The target is an excisionase family DNA binding protein from Micrococcaceae. Its site is a set of helices and adjoining loops where acidic side chains lie beside hydrophobic ones.

Target sequence: MGHRTEDTNQAGARTSTPFPRMLTMDDVQEILNLGKPMVYALLRSGEIKAAQFGPRGVWRVREDDLAAYIDAAYEKTAERIASGQVPDAEAAAED

Starting antibody Fv: VH: EVQLLESGGGLVQPGGSLRLSCAASGFTFSKYSMSWVRQAPGKGLEWVSSIRDDGGETYYADSVKGRFTISRDNSKNTLYLQMNSLRAEDTAVYYCARGPNYSGDGREREVVWGQGTTVTVSS VL: QAVLTQPASLSASPGASASLTCTLRSGLIFSLIGFYWYQQKPGSPPQYLLRYLSESIKQQGSGVPSRFSGSKDASANAGILLISGLQSEDEADYYCMIRHEGKKVFGGGTKLTVL

Computed backbone of the complex, before any changes:
Amino acid sequence: MGHRTEDTNQAGARTSTPFPRMLTMDDVQEILNLGKPMVYALLRSGEIKAAQFGPRGVWRVREDDLAAYIDAAYEKTAERIASGQVPDAEAAAED
Amino acid sequence: EVQLLESGGGLVQPGGSLRLSCAASGFTFSKYSMSWVRQAPGKGLEWVSSIRDDGGETYYADSVKGRFTISRDNSKNTLYLQMNSLRAEDTAVYYCARGPNYSGDGREREVVWGQGTTVTVSS
Amino acid sequence: QAVLTQPASLSASPGASASLTCTLRSGLIFSLIGFYWYQQKPGSPPQYLLRYLSESIKQQGSGVPSRFSGSKDASANAGILLISGLQSEDEADYYCMIRHEGKKVFGGGTKLTVL
Repeated sequence: MGHRTEDTNQAGARTSTPFPRMLTMDDVQEILNLGKPMVYALLRSGEIKAAQFGPRGVWRVREDDLAAYIDAAYEKTAERIASGQVPDAEAAAED
Repeated sequence: EVQLLESGGGLVQPGGSLRLSCAASGFTFSKYSMSWVRQAPGKGLEWVSSIRDDGGETYYADSVKGRFTISRDNSKNTLYLQMNSLRAEDTAVYYCARGPNYSGDGREREVVWGQGTTVTVSS
Repeated sequence: QAVLTQPASLSASPGASASLTCTLRSGLIFSLIGFYWYQQKPGSPPQYLLRYLSESIKQQGSGVPSRFSGSKDASANAGILLISGLQSEDEADYYCMIRHEGKKVFGGGTKLTVL
């Protein structure tokens, strides 16, 4: 349960909601445009902050945690570009 | 070719039950999430329910939660919607829709629609 | 309020362009929202047109002409379906949809008339 118990502002859902929406594994695949094995690896490694719920251990990712992961990936890529250390893996995998 | 064929619609009294079926062919059914989407006469599209490719998660619109049950039988390439406690506002054409392929490493997001089956809830 | 809002109708001339908007309610992270678009002609089931999340993450439906394209307008918090070179057969109802938390949400639809 979040810390917010009462907020009557109609616009407050964007600024005052303590519980961001929980994305499914399929949502993450859609947003990142990645396949299931890659997304599963990112969740299992903790690279994308996530949790498992219920007796079957279903994966969920907070919307803001995914956004933070994306921002961090952009920062890391920018650092690699600035230092001239960009791996050429995607180009090698295309054929 | 990809085909989805809905059946099981009909006329039913309020409080009654119906079970819809959607027979799938032309693709590997077990790789795709599936949805039911309905459209009341003269109205827009309303998502009803979805089910993951392996059947492991199900999702429902608030308007049908507790009354409708989505299921799939991957060995028969068939999607189902059990509708109980039917109300007049459930009157609609019900479409079966193949969602994106989220299994494996594919990124296919093509959505395919069936022809629909009509449910009329009337006394 | 409704999660997605579409104008009820839009008219445009043959050969012109139509810009159909799908406005997202505030409180969602817009950069994570992919918009799906569907066309429906009277008496027929809907048909998938395309989806658009970003220029690098988008997909055209099989057989959908390139004059149909998607975009997003962050300042308006909206997904956009652009139809250029309008033809009479483009007269139809157009629905946007997003997925969120495993659920799907449709807009109310826009009736496009080609005069």

All structures and binding outcomes here are computed predictions, not measurements. Numbering is sequential along each chain. Binder residues are marked heavy or light, and all others belong to the target.

## Light Ile29 to Tyr

Light Ile29, in CDR-L1, rests against target Glu63 and Asp64, with a backbone hydrogen bond to Glu63. Carrying Tyr here, the binder is predicted to bind worse than the starting design, which remains the working design. The ring additionally reaches Ala11, Arg14 and Ala67, but the pose shifts, suggesting that its bulk is awkward to accommodate.

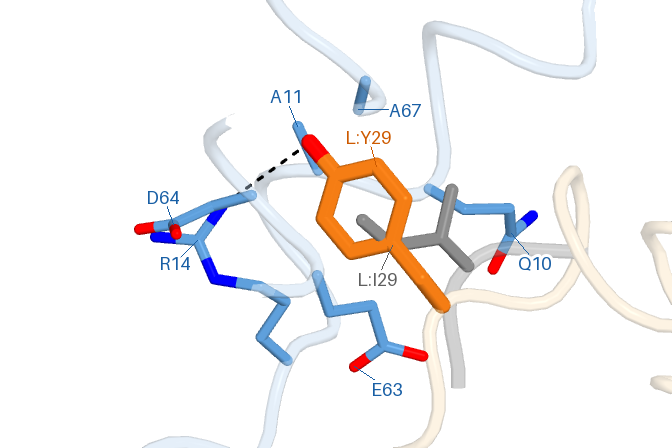
Light Ile29 (gray) to Tyr (orange), with target Arg14, Glu63, Asp64 and Ala67 in blue. In every panel, a dashed line is a polar contact in that particular model; the text follows the consensus of the predictions, so the two can differ.

## Heavy Arg109 to Leu

Heavy Arg109, in CDR-H3, forms a salt bridge with target Glu30 and hydrogen bonds to the Gln29 backbone. Leu probably brings a large loss in affinity and is dropped. No reliable pose emerges, but leucine can supply neither polar interaction.

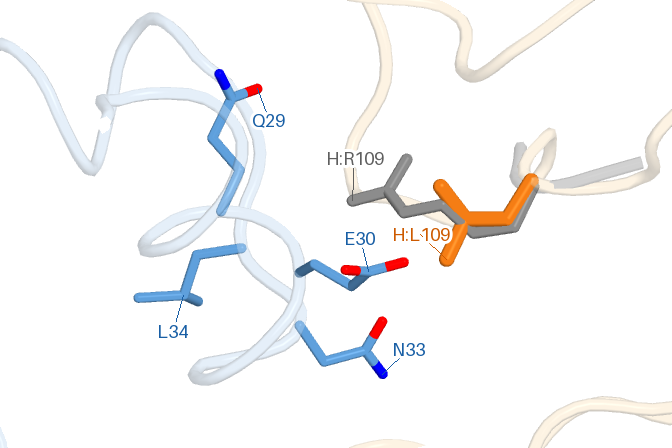
Heavy Arg109 to Leu, with target Gln29, Glu30 and Asn33.

## Light Gly34 to Val

Light Gly34, in CDR-L1, has no consistent target contact. The sequence containing Val is predicted to bind more tightly and becomes the working design. Valine meets target Glu30 and Ile31, probably filling space that glycine leaves empty. The pose also shifts, and heavy Ser103 gains a hydrogen bond to the Lys36 backbone.

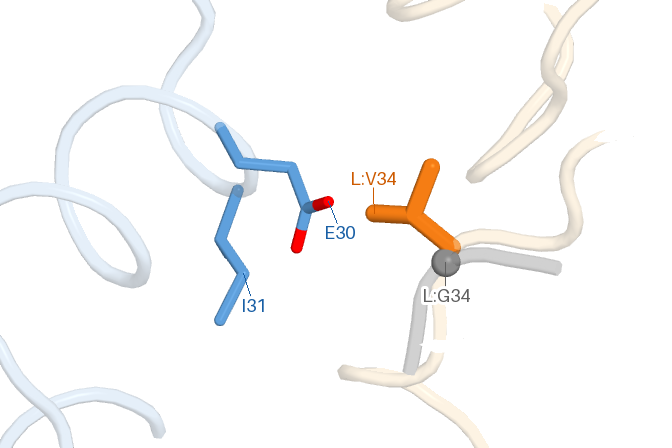
Light Gly34 to Val, with target Glu30 and Ile31.

## Light Arg99 to His

Light Arg99, in CDR-L3, pairs with target Asp27, hydrogen bonds to Arg21 and Thr24, and touches Asp26 and Glu30. With His, the complex is expected to form far less readily, so arginine stays. The pose is uncertain; a shorter, mostly neutral side chain likely serves this acidic patch poorly.

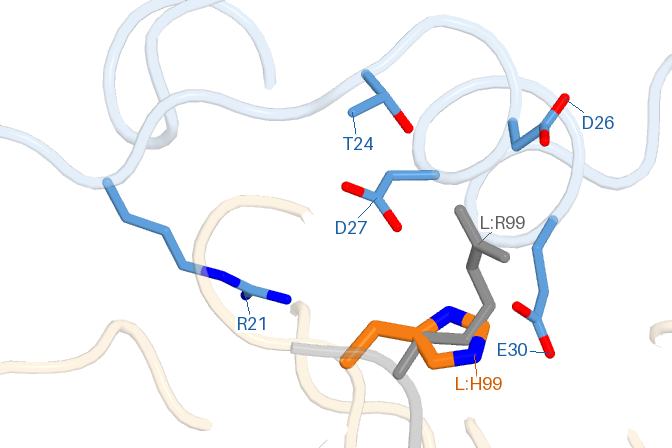
Light Arg99 to His, with target Thr24, Asp26, Asp27 and Glu30.

## Heavy 109 with light 32 and 57

This variant changes heavy Arg109 to Leu, light Leu32 to His and light Ile57 to Glu. The arginine now hydrogen bonds to target Asn33, the CDR-L1 leucine touches Ile31 and Glu63, and the CDR-L2 isoleucine touches target Leu32 and Asn33. Binding is likely to be far poorer, and none is kept. There is no dependable pose to apportion blame, though the heavy substitution has already fared badly alone.

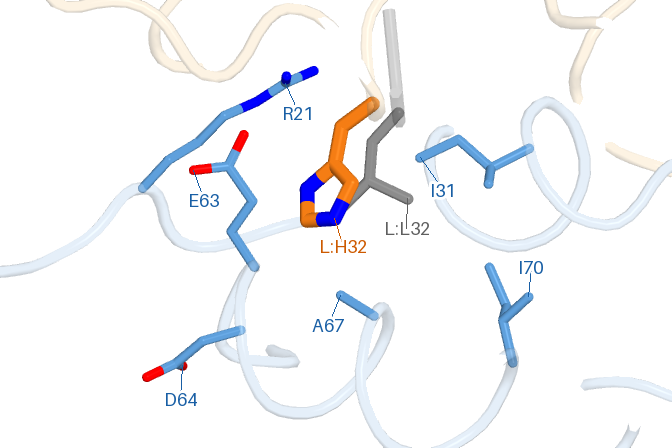
Light Leu32 to His, overlaid on the earlier pose, with target Ile31 and Glu63.

## Light Leu53 to Phe

Light Leu53, in CDR-L2, lies against target Ile31. The Phe variant is predicted to be much less able to bind and is set aside. The ring still touches Ile31, but the binder moves and loses backbone hydrogen bonds to Arg21, Arg56 and Glu63. A rigid ring may fit only by displacing other loops.

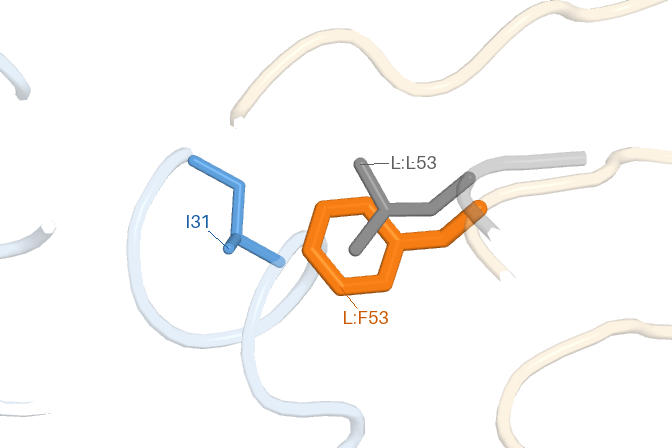
Light Leu53 to Phe, with target Ile31.

## Light Gly102 to Arg

Light Gly102, in CDR-L3, grazes target Thr24 and Asp27. Carrying Arg, the binder is modelled as binding worse, so glycine stays. Arginine hydrogen bonds to the Met22 backbone but approaches target Arg60, and the shifted pose loses the salt bridge from heavy Asp53 to Lys36. Crowding and charge repulsion are plausible causes.

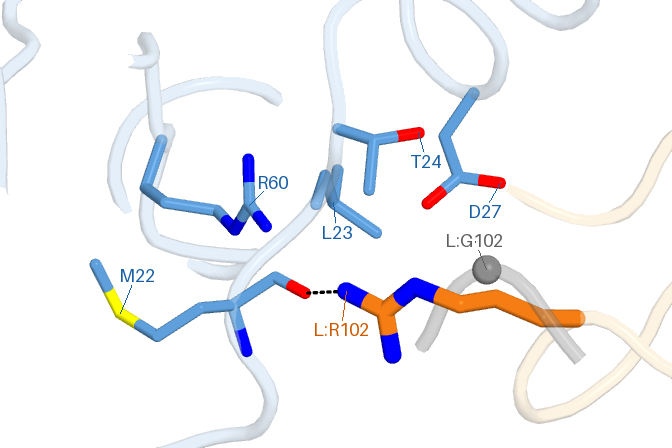
Light Gly102 to Arg, with target Met22, Thr24 and Arg60.

## Heavy 102 with light 32 and 34

The substitutions are heavy Tyr102 to Phe, light Leu32 to Lys and light Val34 to Ile. The CDR-H3 tyrosine covers target Gln29 and Glu30 and shares a backbone hydrogen bond with Gly35, while both light residues touch Ile31. The likely result is a large loss in affinity, and the working design stands. With no trustworthy pose, the substitutions' effects cannot be separated.

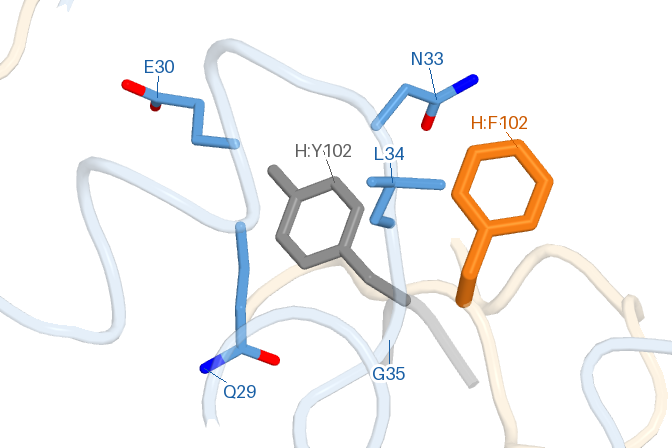
Heavy Tyr102 to Phe, overlaid on the earlier pose, with target Gln29, Glu30 and Gly35.

## Light Leu32 to Tyr

Light Leu32 sits against target Ile31 and Glu63. The sequence containing Tyr is predicted to bind about as tightly and is not adopted. The ring keeps both contacts and extends to Ala67 and Ile70, but hydrogen bonds lost elsewhere as the pose shifts may offset the extra packing.

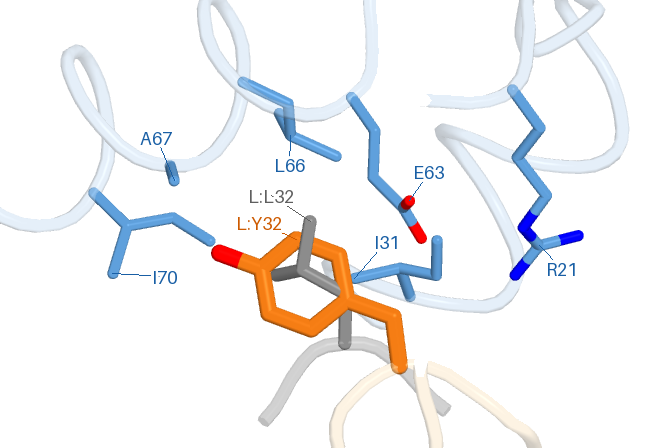
Light Leu32 to Tyr, with target Ile31, Glu63, Ala67 and Ile70.

## Light Leu32 to Asn

If the same leucine on target Ile31 and Glu63 becomes Asn, the complex is expected to form far less readily. Leucine stays. The variant cannot be placed reliably, but the contrast with tyrosine suggests that this position needs substantial nonpolar surface.

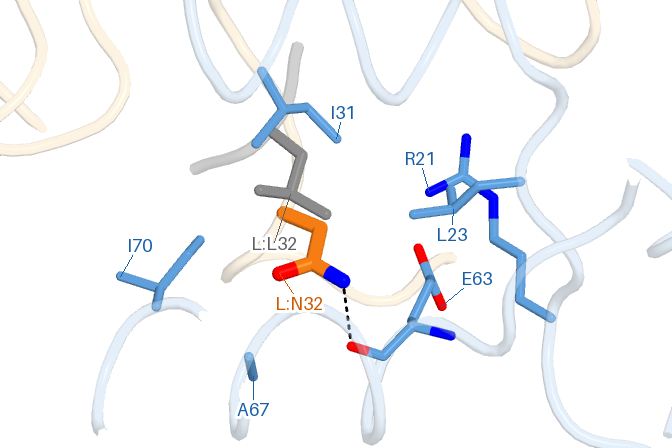
Light Leu32 to Asn, with target Ile31, Glu63 and Ile70.

## Light Ile29 to Lys

Light Ile29 still contacts target Glu63 and Asp64. With Lys, binding is likely to be comparable, and the working design is unchanged. Lysine settles against Ala67 without pairing with either acid. Its flexibility may explain why it is tolerated better than tyrosine.

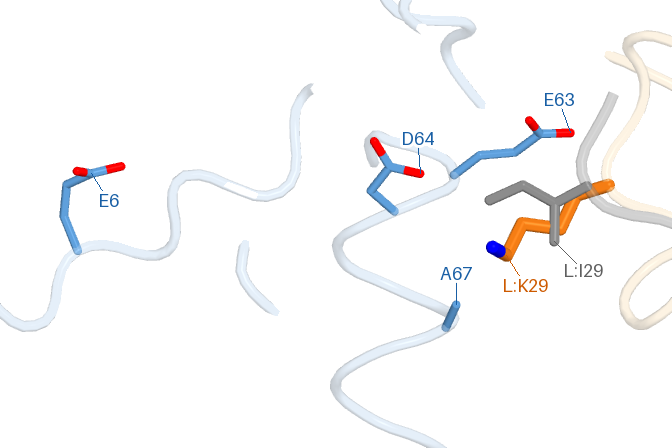
Light Ile29 to Lys, with target Glu63, Asp64 and Ala67.

## Heavy 102 with light 34 and 57

Heavy Tyr102 to Thr, light Val34 to Tyr and light Ile57 to Gly replace residues that together cover target Gln29 through Asn33. The variant is predicted to be far less able to bind and is discarded. No clear pose is available, though lost packing and crowding at light 34 are both possible.

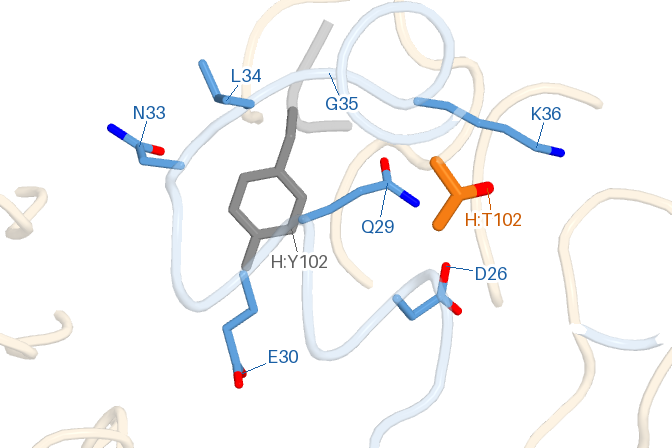
Heavy Tyr102 to Thr, overlaid on the earlier pose, with target Gln29, Glu30 and Gly35.

## Heavy 99 and 105 with light 28

Heavy Gly99 to Gln and heavy Asp105 to Ser alter CDR-H3 residues with no stable target contact. Light Leu28 to Arg alters a CDR-L1 residue that brushes target Glu6, Arg21 and Glu63. Carrying all three, the binder is predicted to bind better and becomes the working design.

Light Arg28 forms a salt bridge with Glu63, heavy Gln99 grazes Asp26, and heavy Ser105 still has no steady partner. Heavy Ser33 also gains a hydrogen bond to Asp26. The more positive net charge may suit this acidic site, but no substitution can be credited alone.

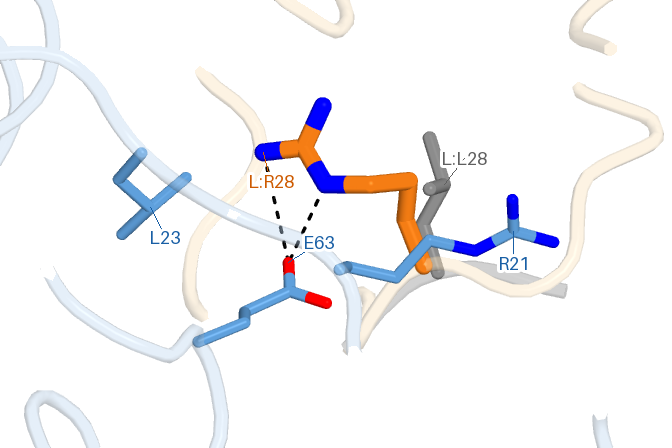
Light Leu28 to Arg, with target Arg21, Leu23 and Glu63.

## Heavy 102 and 103 with light 51

This variant combines heavy Tyr102 to Ser, heavy Ser103 to Val and light Arg51 to Thr. The tyrosine covers target Gln29 and Glu30, heavy Ser103 hydrogen bonds to the Lys36 backbone, and the framework arginine just reaches Asn33. Affinity probably falls, so none is retained. Heavy Ser102 touches only Gln29, heavy Val103 rests on Gly35, and light Thr51 makes no lasting contact. Reduced packing and the missing Lys36 bond could both contribute.

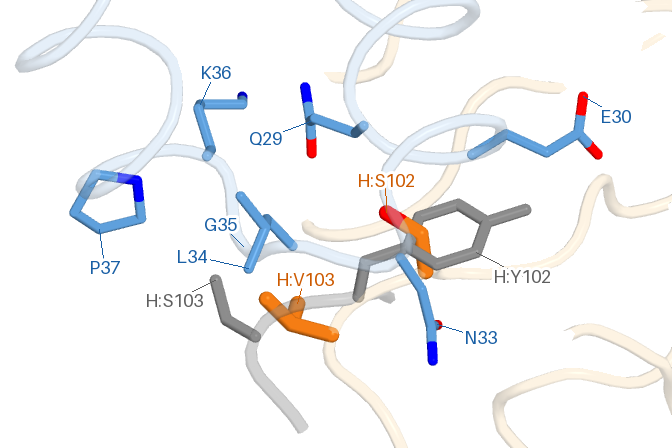
Heavy Tyr102 to Ser and heavy Ser103 to Val, with target Gln29, Glu30, Gly35 and Lys36.

## Light Leu53 to Lys

Light Leu53 still leans on target Ile31. The sequence containing Lys is predicted to bind more tightly and is carried forward. Lysine keeps that contact, while light Glu101 and light Gly102 regain hydrogen bonds to Met22 and Asp27, and light Arg99 loses a salt bridge to Glu30. A flexible, positive chain may suit this spot better than a ring, but the local contact does not explain the gain.

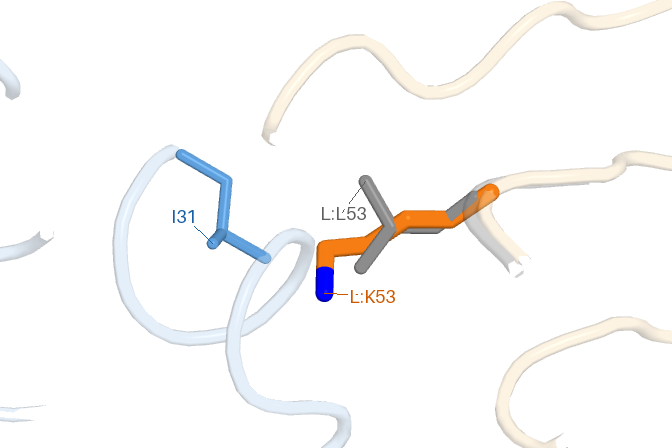
Light Leu53 to Lys, with target Ile31.

## Light Val34 to Lys

Light Val34 now rests on target Glu30. With Lys, the complex is expected to form less readily, so valine stays. Lysine hydrogen bonds to the Glu30 backbone and to Asn33, while heavy Arg109 loses its own bond to Asn33. The longer side chain may compete with an existing partner.

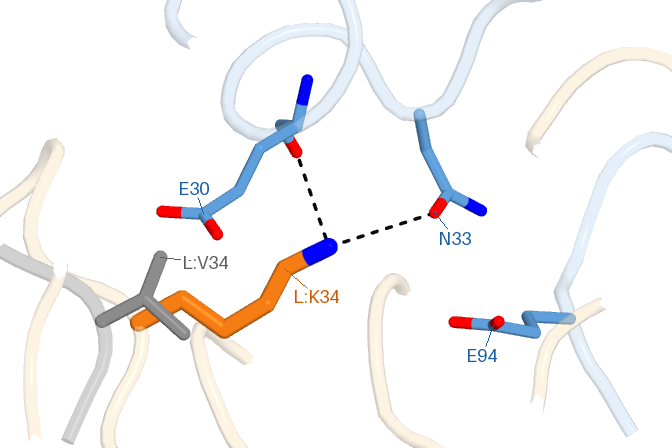
Light Val34 to Lys, with target Glu30 and Asn33.

## Heavy 102 with light 28 and 102

The substitutions are heavy Tyr102 to Ile, light Arg28 to Tyr and light Gly102 to Ser. The old residues respectively cover target Gln29 and Glu30, pair with Glu63, and make a backbone hydrogen bond to Asp27. Binding is likely to be poorer, and the variant is dropped. Isoleucine adds contacts with Asn33 and Leu34, and serine hydrogen bonds to Thr24, but the Glu63 salt bridge disappears. That loss may matter, although it is not isolated.

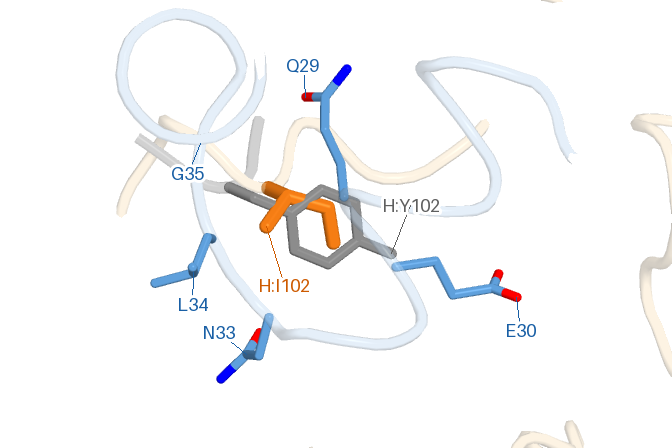
Heavy Tyr102 to Ile, with target Gln29, Glu30, Asn33 and Leu34.

## The resulting design

The best design carries heavy Gly99 to Gln, heavy Asp105 to Ser, light Leu28 to Arg, light Gly34 to Val and light Leu53 to Lys. It is predicted to bind far better than the start, with a confidently modelled interface.

Final sequence: VH: EVQLLESGGGLVQPGGSLRLSCAASGFTFSKYSMSWVRQAPGKGLEWVSSIRDDGGETYYADSVKGRFTISRDNSKNTLYLQMNSLRAEDTAVYYCARQPNYSGSGREREVVWGQGTTVTVSS VL: QAVLTQPASLSASPGASASLTCTLRSGRIFSLIVFYWYQQKPGSPPQYLLRYKSESIKQQGSGVPSRFSGSKDASANAGILLISGLQSEDEADYYCMIRHEGKKVFGGGTKLTVL

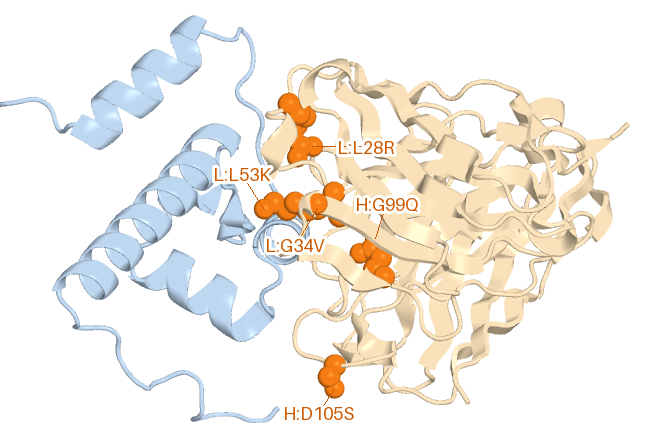
The final complex, with the target pale blue, the binder pale orange and side chains that differ from the start as orange spheres.

## What this target wants

The predictions favor arginine at light 99, against target Asp26, Asp27 and Glu30, and at heavy 109, beside Asn33. Light Arg28 opposite Glu63 and heavy Tyr102 over Gln29 and Glu30 also look useful, though their evidence comes only from combined substitutions. Around Glu30 and Ile31, the preference is for a large, mostly nonpolar residue at light 32, compact valine at light 34 and flexible lysine at light 53.

The predictions disfavor the aromatic residues tried at light 29 and 53, a small polar residue at light 32, and long positive side chains at light 34 and 102. Positive charge therefore appears to help only in particular places, and a new contact should be weighed against what it displaces elsewhere.